# Side-chain swaps in a minibinder against pesticin immunity protein

The target was pesticin immunity protein: MGGGMISKLFCLALIFLSSSGLAEKNTYTAKDILQNLELNTFGNSLSHGIYGKQTTFKQTEFTNIKSNTKKHIALINKDNSWMISLKILGIKRDEYTVCFEDFSLIRPPTYVAIHPLLIKKVKSGNFIVVKEIKKSIPGCTVYYH

The starting design was a 63-residue minibinder: MKKKQTLIVRSPDLAVVIAIGLEYIRSYRPGFEPKDIDHPDLKVNLRRDKDGIYILKVEVLVN

All structures and outcomes here were computed rather than measured, so read each effect on binding as a prediction.

Variant 1. In the model, alanine in place of the binder's Val16 appeared to improve binding. This position in the first helix rested against the target's Thr141 before and after the swap. The contact therefore did not explain the gain, though a smaller side chain may have let the helix settle more comfortably. This variant became the working design.

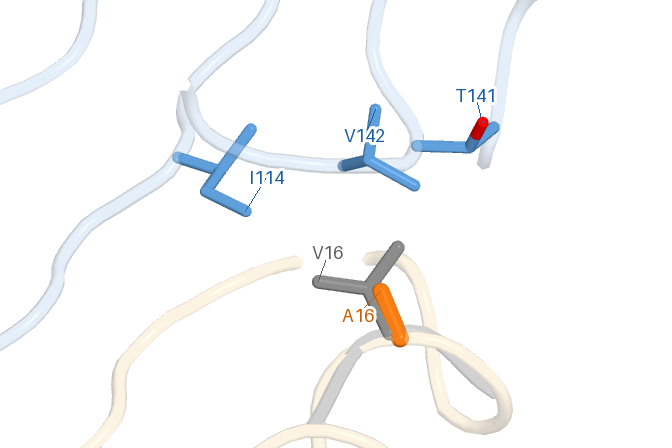
Alanine in place of Val16 near the target's Ile114, Thr141 and Val142, with the old side chain gray, the new one orange and target residues blue. The close-ups each come from a single predicted structure, whose polar contacts are dashed; the text counts only contacts that most of the models share.

Variant 2. When valine replaced Ile8, glycine replaced Tyr24 and leucine replaced Asp51, predicted binding went down sharply. Val8, in the first strand, kept its predecessor's contacts, and loop position 51 still only grazed the target's Lys134. In the helix, Gly24 lost the contact with the target's Pro108, although the binder's Tyr28 gained a hydrogen bond to the target backbone at Pro109. Trading a ring for helix-weakening glycine was a plausible cause, but the swaps were not separated. None was kept.

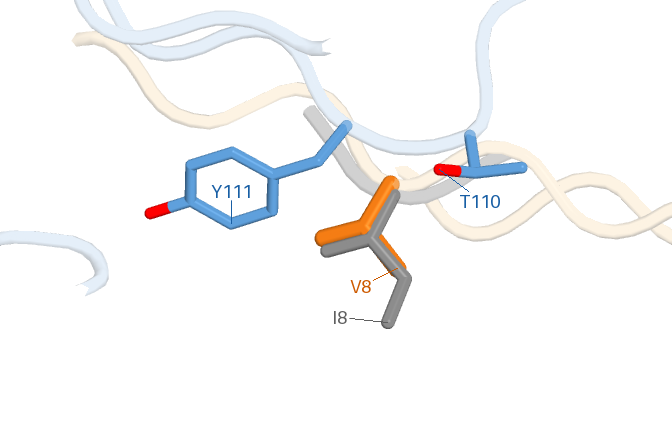
Valine in place of Ile8, with the target's Thr110 and Tyr111.

Variant 3. With phenylalanine in place of Tyr24, the complex was predicted to be more stable. Both rings lay against the target's Pro108, and the binder's Asp51 now leaned on the target's Lys134. Phenylalanine offers proline the same flat face without a hydroxyl, which may have suited this nonpolar contact. Phe24 joined Ala16 in the working design.

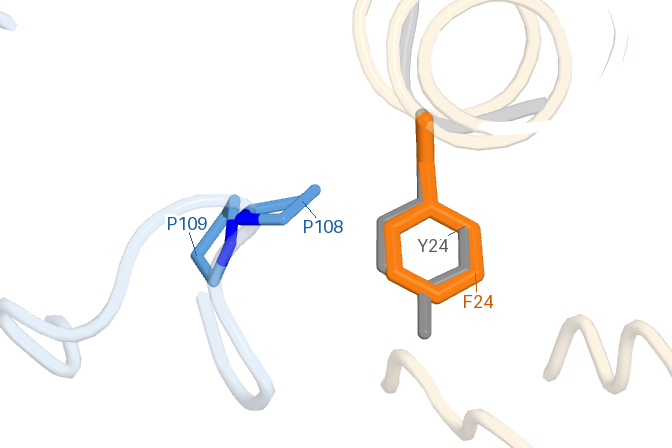
Phenylalanine in place of Tyr24, with the target's Pro108 and Pro109.

Variant 4. For valine in place of Ser11, the model expected binding to fall steeply. Serine, at the end of the first strand, had hydrogen-bonded to the target backbone at Ile114. Valine still touched that residue but had no hydroxyl to make the bond. The binder's Leu7 also lost contact with the target's Pro109 and Tyr111, and its Arg10 with the target's Ala113, suggesting that serine helped seat the whole strand. Ser11 stayed.

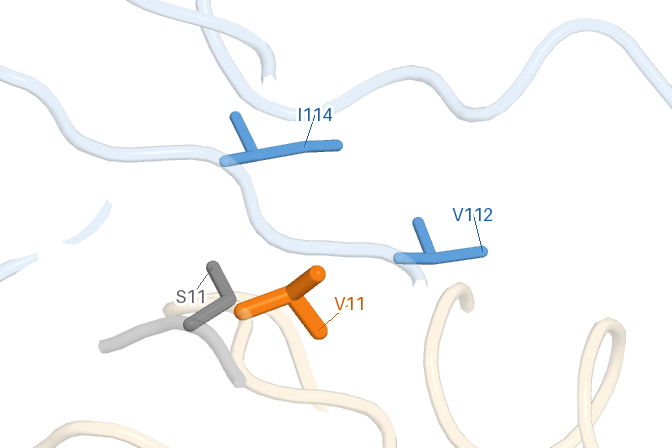
Valine in place of Ser11, with the target's Val112 and Ile114.

Variant 5. The variant with threonine in place of Ile8, set against the working design, was predicted to bind about equally well. Position 8 kept its backbone hydrogen bonds to the target's Thr110 and Val112 and its contact with the target's Tyr111, while the binder's Arg10 lost a hydrogen bond to the target's His115. Threonine and isoleucine both branch close to the backbone and favor strands, which probably preserved the pairing. The working design remained unchanged.

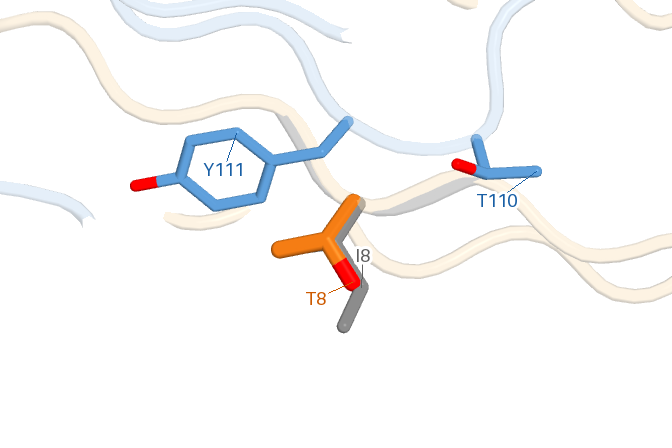
Threonine in place of Ile8, with the target's Thr110 and Tyr111.

Variant 6. Introducing alanine in place of Ser27 gave no real shift in predicted binding. Either side chain sat against the target's Pro108 from the first helix, so the serine hydroxyl seemed to contribute little here. The swap was not carried forward.

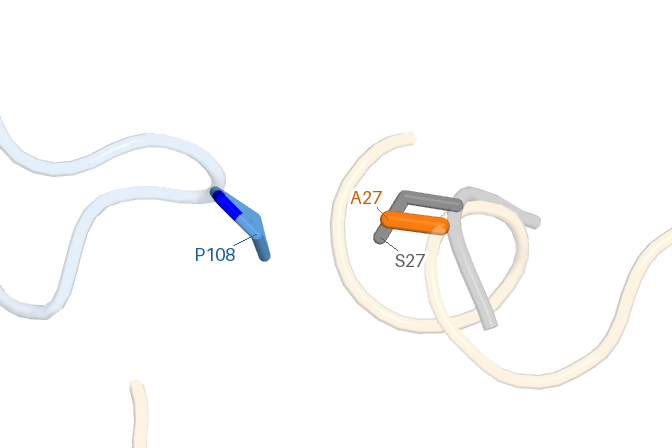
Alanine in place of Ser27, with the target's Pro108.

Variant 7. In the model, leucine in place of Phe24 appeared to leave the binder much worse at binding. Leucine met the target's Val112 instead of Pro108. The binder's Leu7 came away from the target's Pro109 and Tyr111, while its Gln5 picked up a contact with the target's Thr110. Being hydrophobic was apparently not enough at position 24, where a flat ring seemed to fit the proline better. Phe24 stayed.

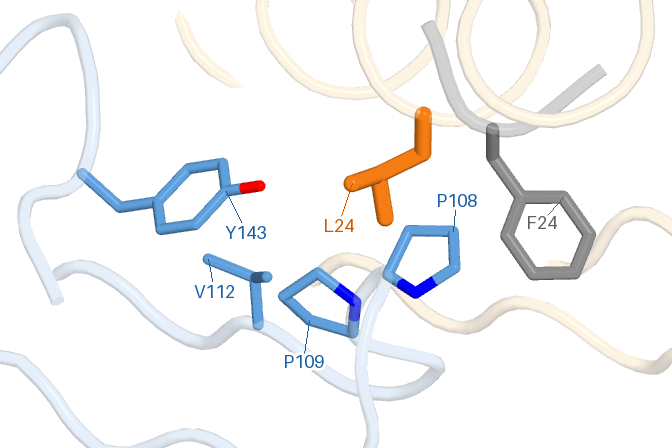
Leucine in place of Phe24, with the target's Pro108, Pro109, Val112 and Tyr143.

Variant 8. When glutamate was put in place of Asp51, predicted binding stayed essentially flat. Both acids lay against the target's Lys134 and formed a salt bridge with it. The binder's loop could apparently absorb the extra length with the charge pairing intact. The working design kept aspartate.

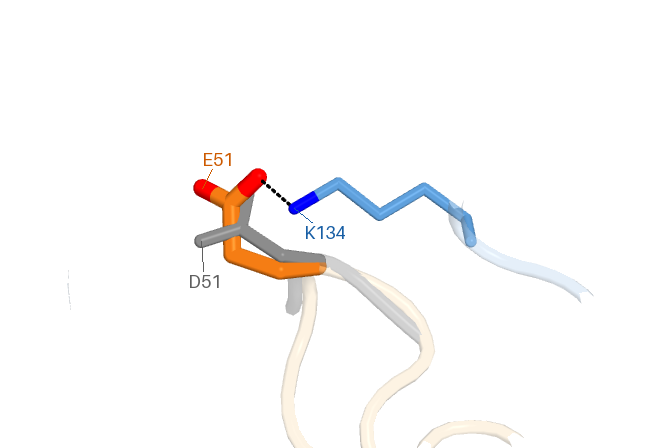
Glutamate in place of Asp51, with the target's Lys134.

Variant 9. With tyrosine in place of Asp51, the modelled complex was less stable. The neutral ring could form no salt bridge and only brushed the target's Lys134, and the binder's Asp13 lost a hydrogen bond to the target's Ser136. Alongside the glutamate result, this suggested that negative charge was the useful feature at position 51. The swap was dropped.

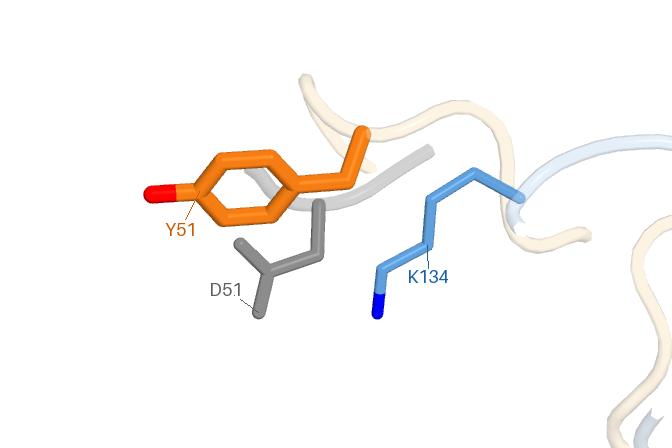
Tyrosine in place of Asp51, with the target's Lys134.

Variant 10. For threonine in place of Ile8, with phenylalanine in place of both Ala16 and Ile20, the model expected a large fall in binding. The binder could not be placed reliably, so its new contacts were unknown. Previously, Ala16 had touched the target's Thr141, and Ile20 the target's Val112 and Tyr143. Since Thr8 alone had been neutral, crowding by one or both new rings on the helix seemed likely. The variant was set aside.

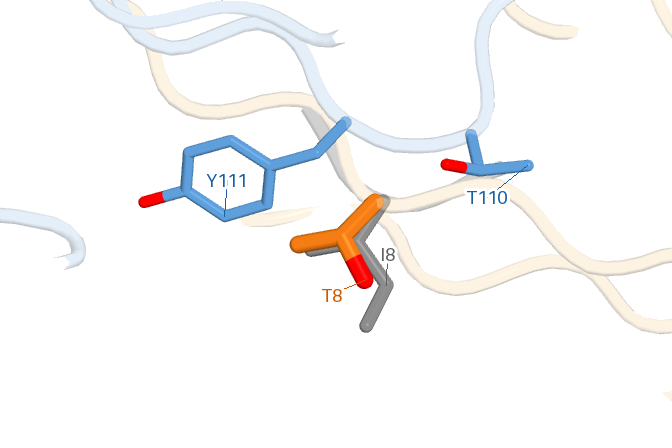
Threonine in place of Ile8, with the target's Thr110 and Tyr111.

Variant 11. The variant with phenylalanine in place of Val9 was predicted to be a far weaker binder than the working design. Valine had made only glancing contact with the target's Val112, and the variant had no dependable placement from which to read a cause. A large ring may have disturbed the first strand or its fit within the binder's own fold. Val9 stayed.

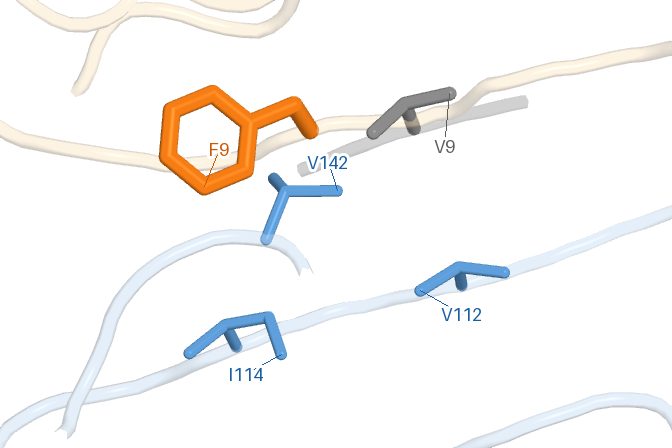
Phenylalanine in place of Val9, with the target's Val112, Ile114 and Val142.

Variant 12. Introducing tyrosine in place of Ile8, arginine in place of Pro12 and leucine in place of Phe24 brought a steep decline in predicted binding. How this variant sat on the target was uncertain. Pro12, in the loop after the first strand, had nestled among the target's Pro116, Lys134 and Lys135, where a long, positive arginine might be repelled. Leu24 had already been very costly alone, however, so the other swaps could not be judged. All were discarded.

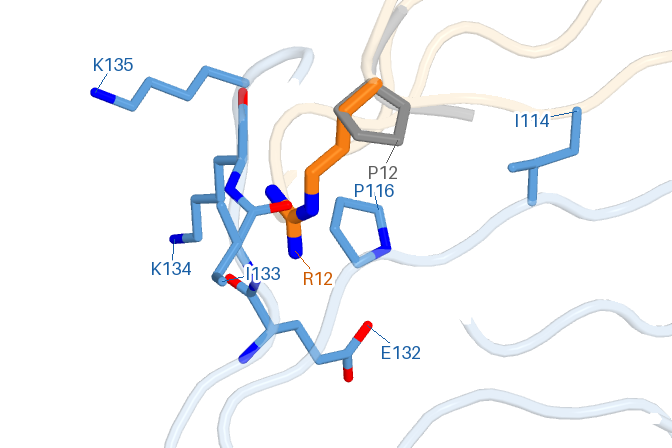
Arginine in place of Pro12, overlaid on the earlier design's pose, with the target's Ile114, Pro116, Glu132, Ile133, Lys134 and Lys135.

Variant 13. In the model, threonine in place of Ile8, arginine in place of Ala19 and lysine in place of Arg48 appeared to leave the binder better at binding. Ala19 had made no lasting contact, whereas arginine reached from the helix to hydrogen-bond with the target backbone at Thr141. Thr8 preserved the strand pairing, and position 48, in the second strand, had no consistent contact either way. The binder's Arg10 lost its hydrogen bond to the target's His115, and its Asp13 lost contact with the target's Thr141. The new arginine bond was a plausible source of the gain, but no variant isolated it. All three swaps entered the working design.

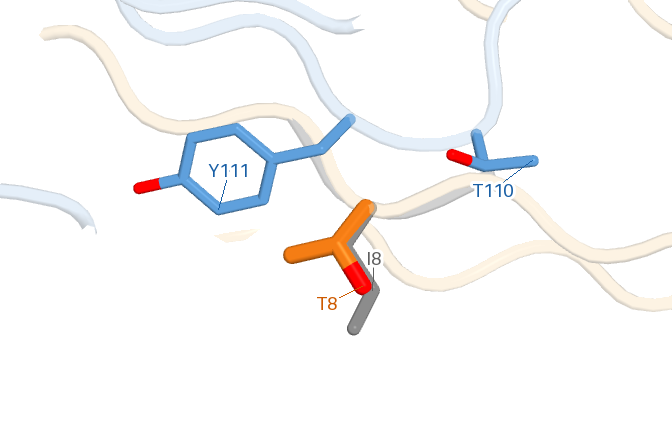
Threonine in place of Ile8, with the target's Thr110 and Tyr111.

Variant 14. When isoleucine was put in place of Leu7, predicted binding stayed about level. This first-strand position still touched the target's Pro109 and Thr110 but no longer reached its Tyr111. A similar hydrophobic side chain apparently covered enough of the patch. The working design kept leucine.

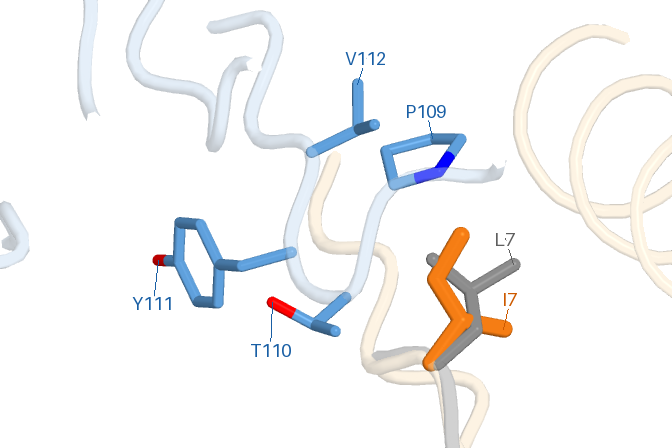
Isoleucine in place of Leu7, with the target's Pro109, Thr110, Tyr111 and Val112.

Variant 15. With valine in place of Ser27, the complex was expected to be about as stable as before. Valine rested on the target's Pro108 as serine and alanine had, suggesting that this spot accepted compact side chains whether polar or not. Serine was retained.

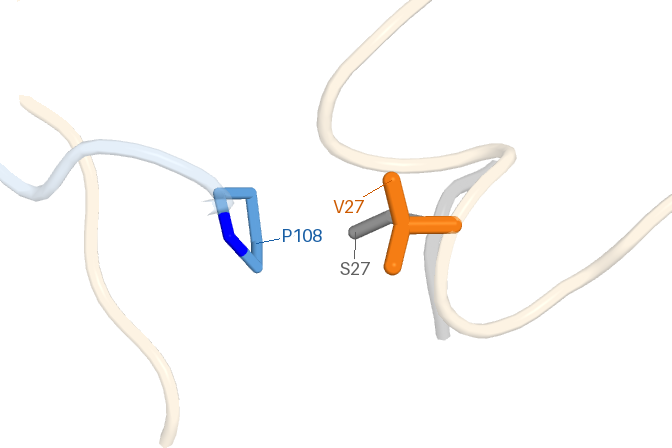
Valine in place of Ser27, with the target's Pro108.

Variant 16. For asparagine in place of Asp13, the model expected binding to fall sharply. Both loop residues touched the target's Ser136 and hydrogen-bonded to it, so the contacts did not explain the loss. Asparagine has nearly the same shape but no charge, and a longer-range attraction to the target's Lys134 and Lys135 may have mattered. Asp13 stayed.

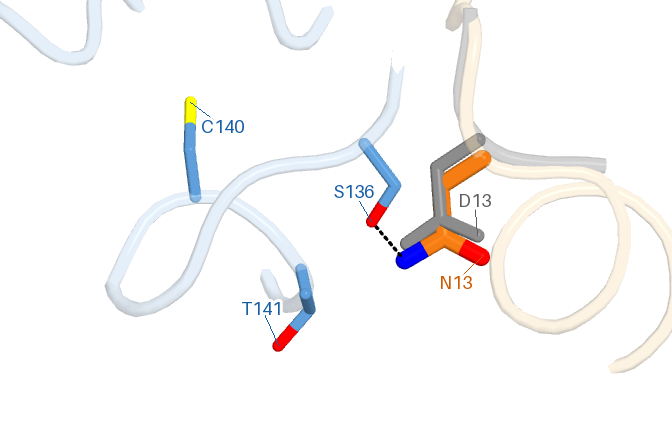
Asparagine in place of Asp13, with the target's Ser136, Cys140 and Thr141.

Variant 17. The variant with methionine in place of Ser27, set against the working design, was predicted to be a weaker binder. Contact with the target's Pro108 persisted, leaving no clear cause. Because alanine and valine had been tolerated, methionine's longer, more flexible chain may have been harder to accommodate. The swap was not kept.

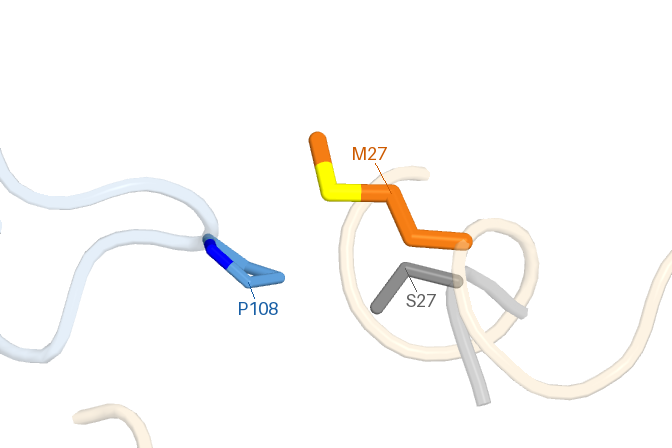
Methionine in place of Ser27, with the target's Pro108.

The best design overall was variant 13: MKKKQTLTVRSPDLAAVIRIGLEFIRSYRPGFEPKDIDHPDLKVNLRKDKDGIYILKVEVLVN

It differed from the start by Thr8, Ala16, Arg19, Phe24 and Lys48. It was predicted to bind far better than the starting design, and its interface was modelled with confidence.

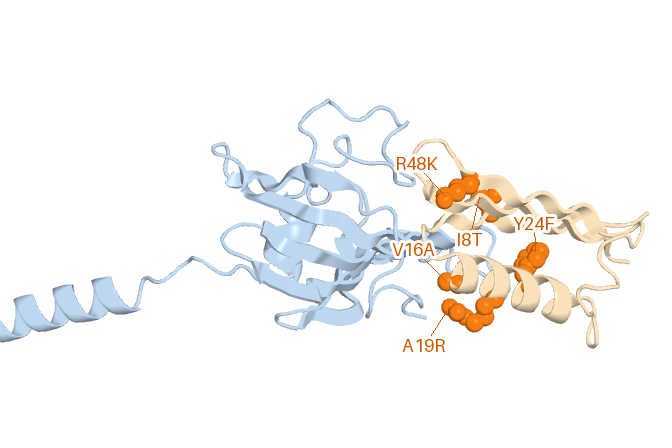
The final complex, with the target pale blue, the binder pale orange and the side chains that differ from the start as orange spheres.

Against this target, the predictions favored a binder strand paired through the backbone at positions 8 and 10 with the target's Thr110, Val112 and Ile114. Along that strand, they accepted leucine or isoleucine at 7 and isoleucine or threonine at 8, and preferred valine at 9 and a hydrogen-bonding serine at 11. Facing the target's loop from Lys134 to Ser136, they favored aspartate at 13, beside the retained Pro12, and either acidic residue at 51.

On the binder's helix, the predictions favored a small alanine at 16, with phenylalanine at 24 and a compact residue at 27 joining Tyr28 around the target's Pro108. The best design also kept Ile20 against the target's Val112 and Tyr143 and reached the target backbone with Arg19, though neither position was tested alone. The swaps to avoid, by these predictions, were those that removed the charge at 13 or 51, the hydroxyl at 11 or the ring at 24, and those that added a long chain at 27, a ring at 9, or rings at 16 and 20 together.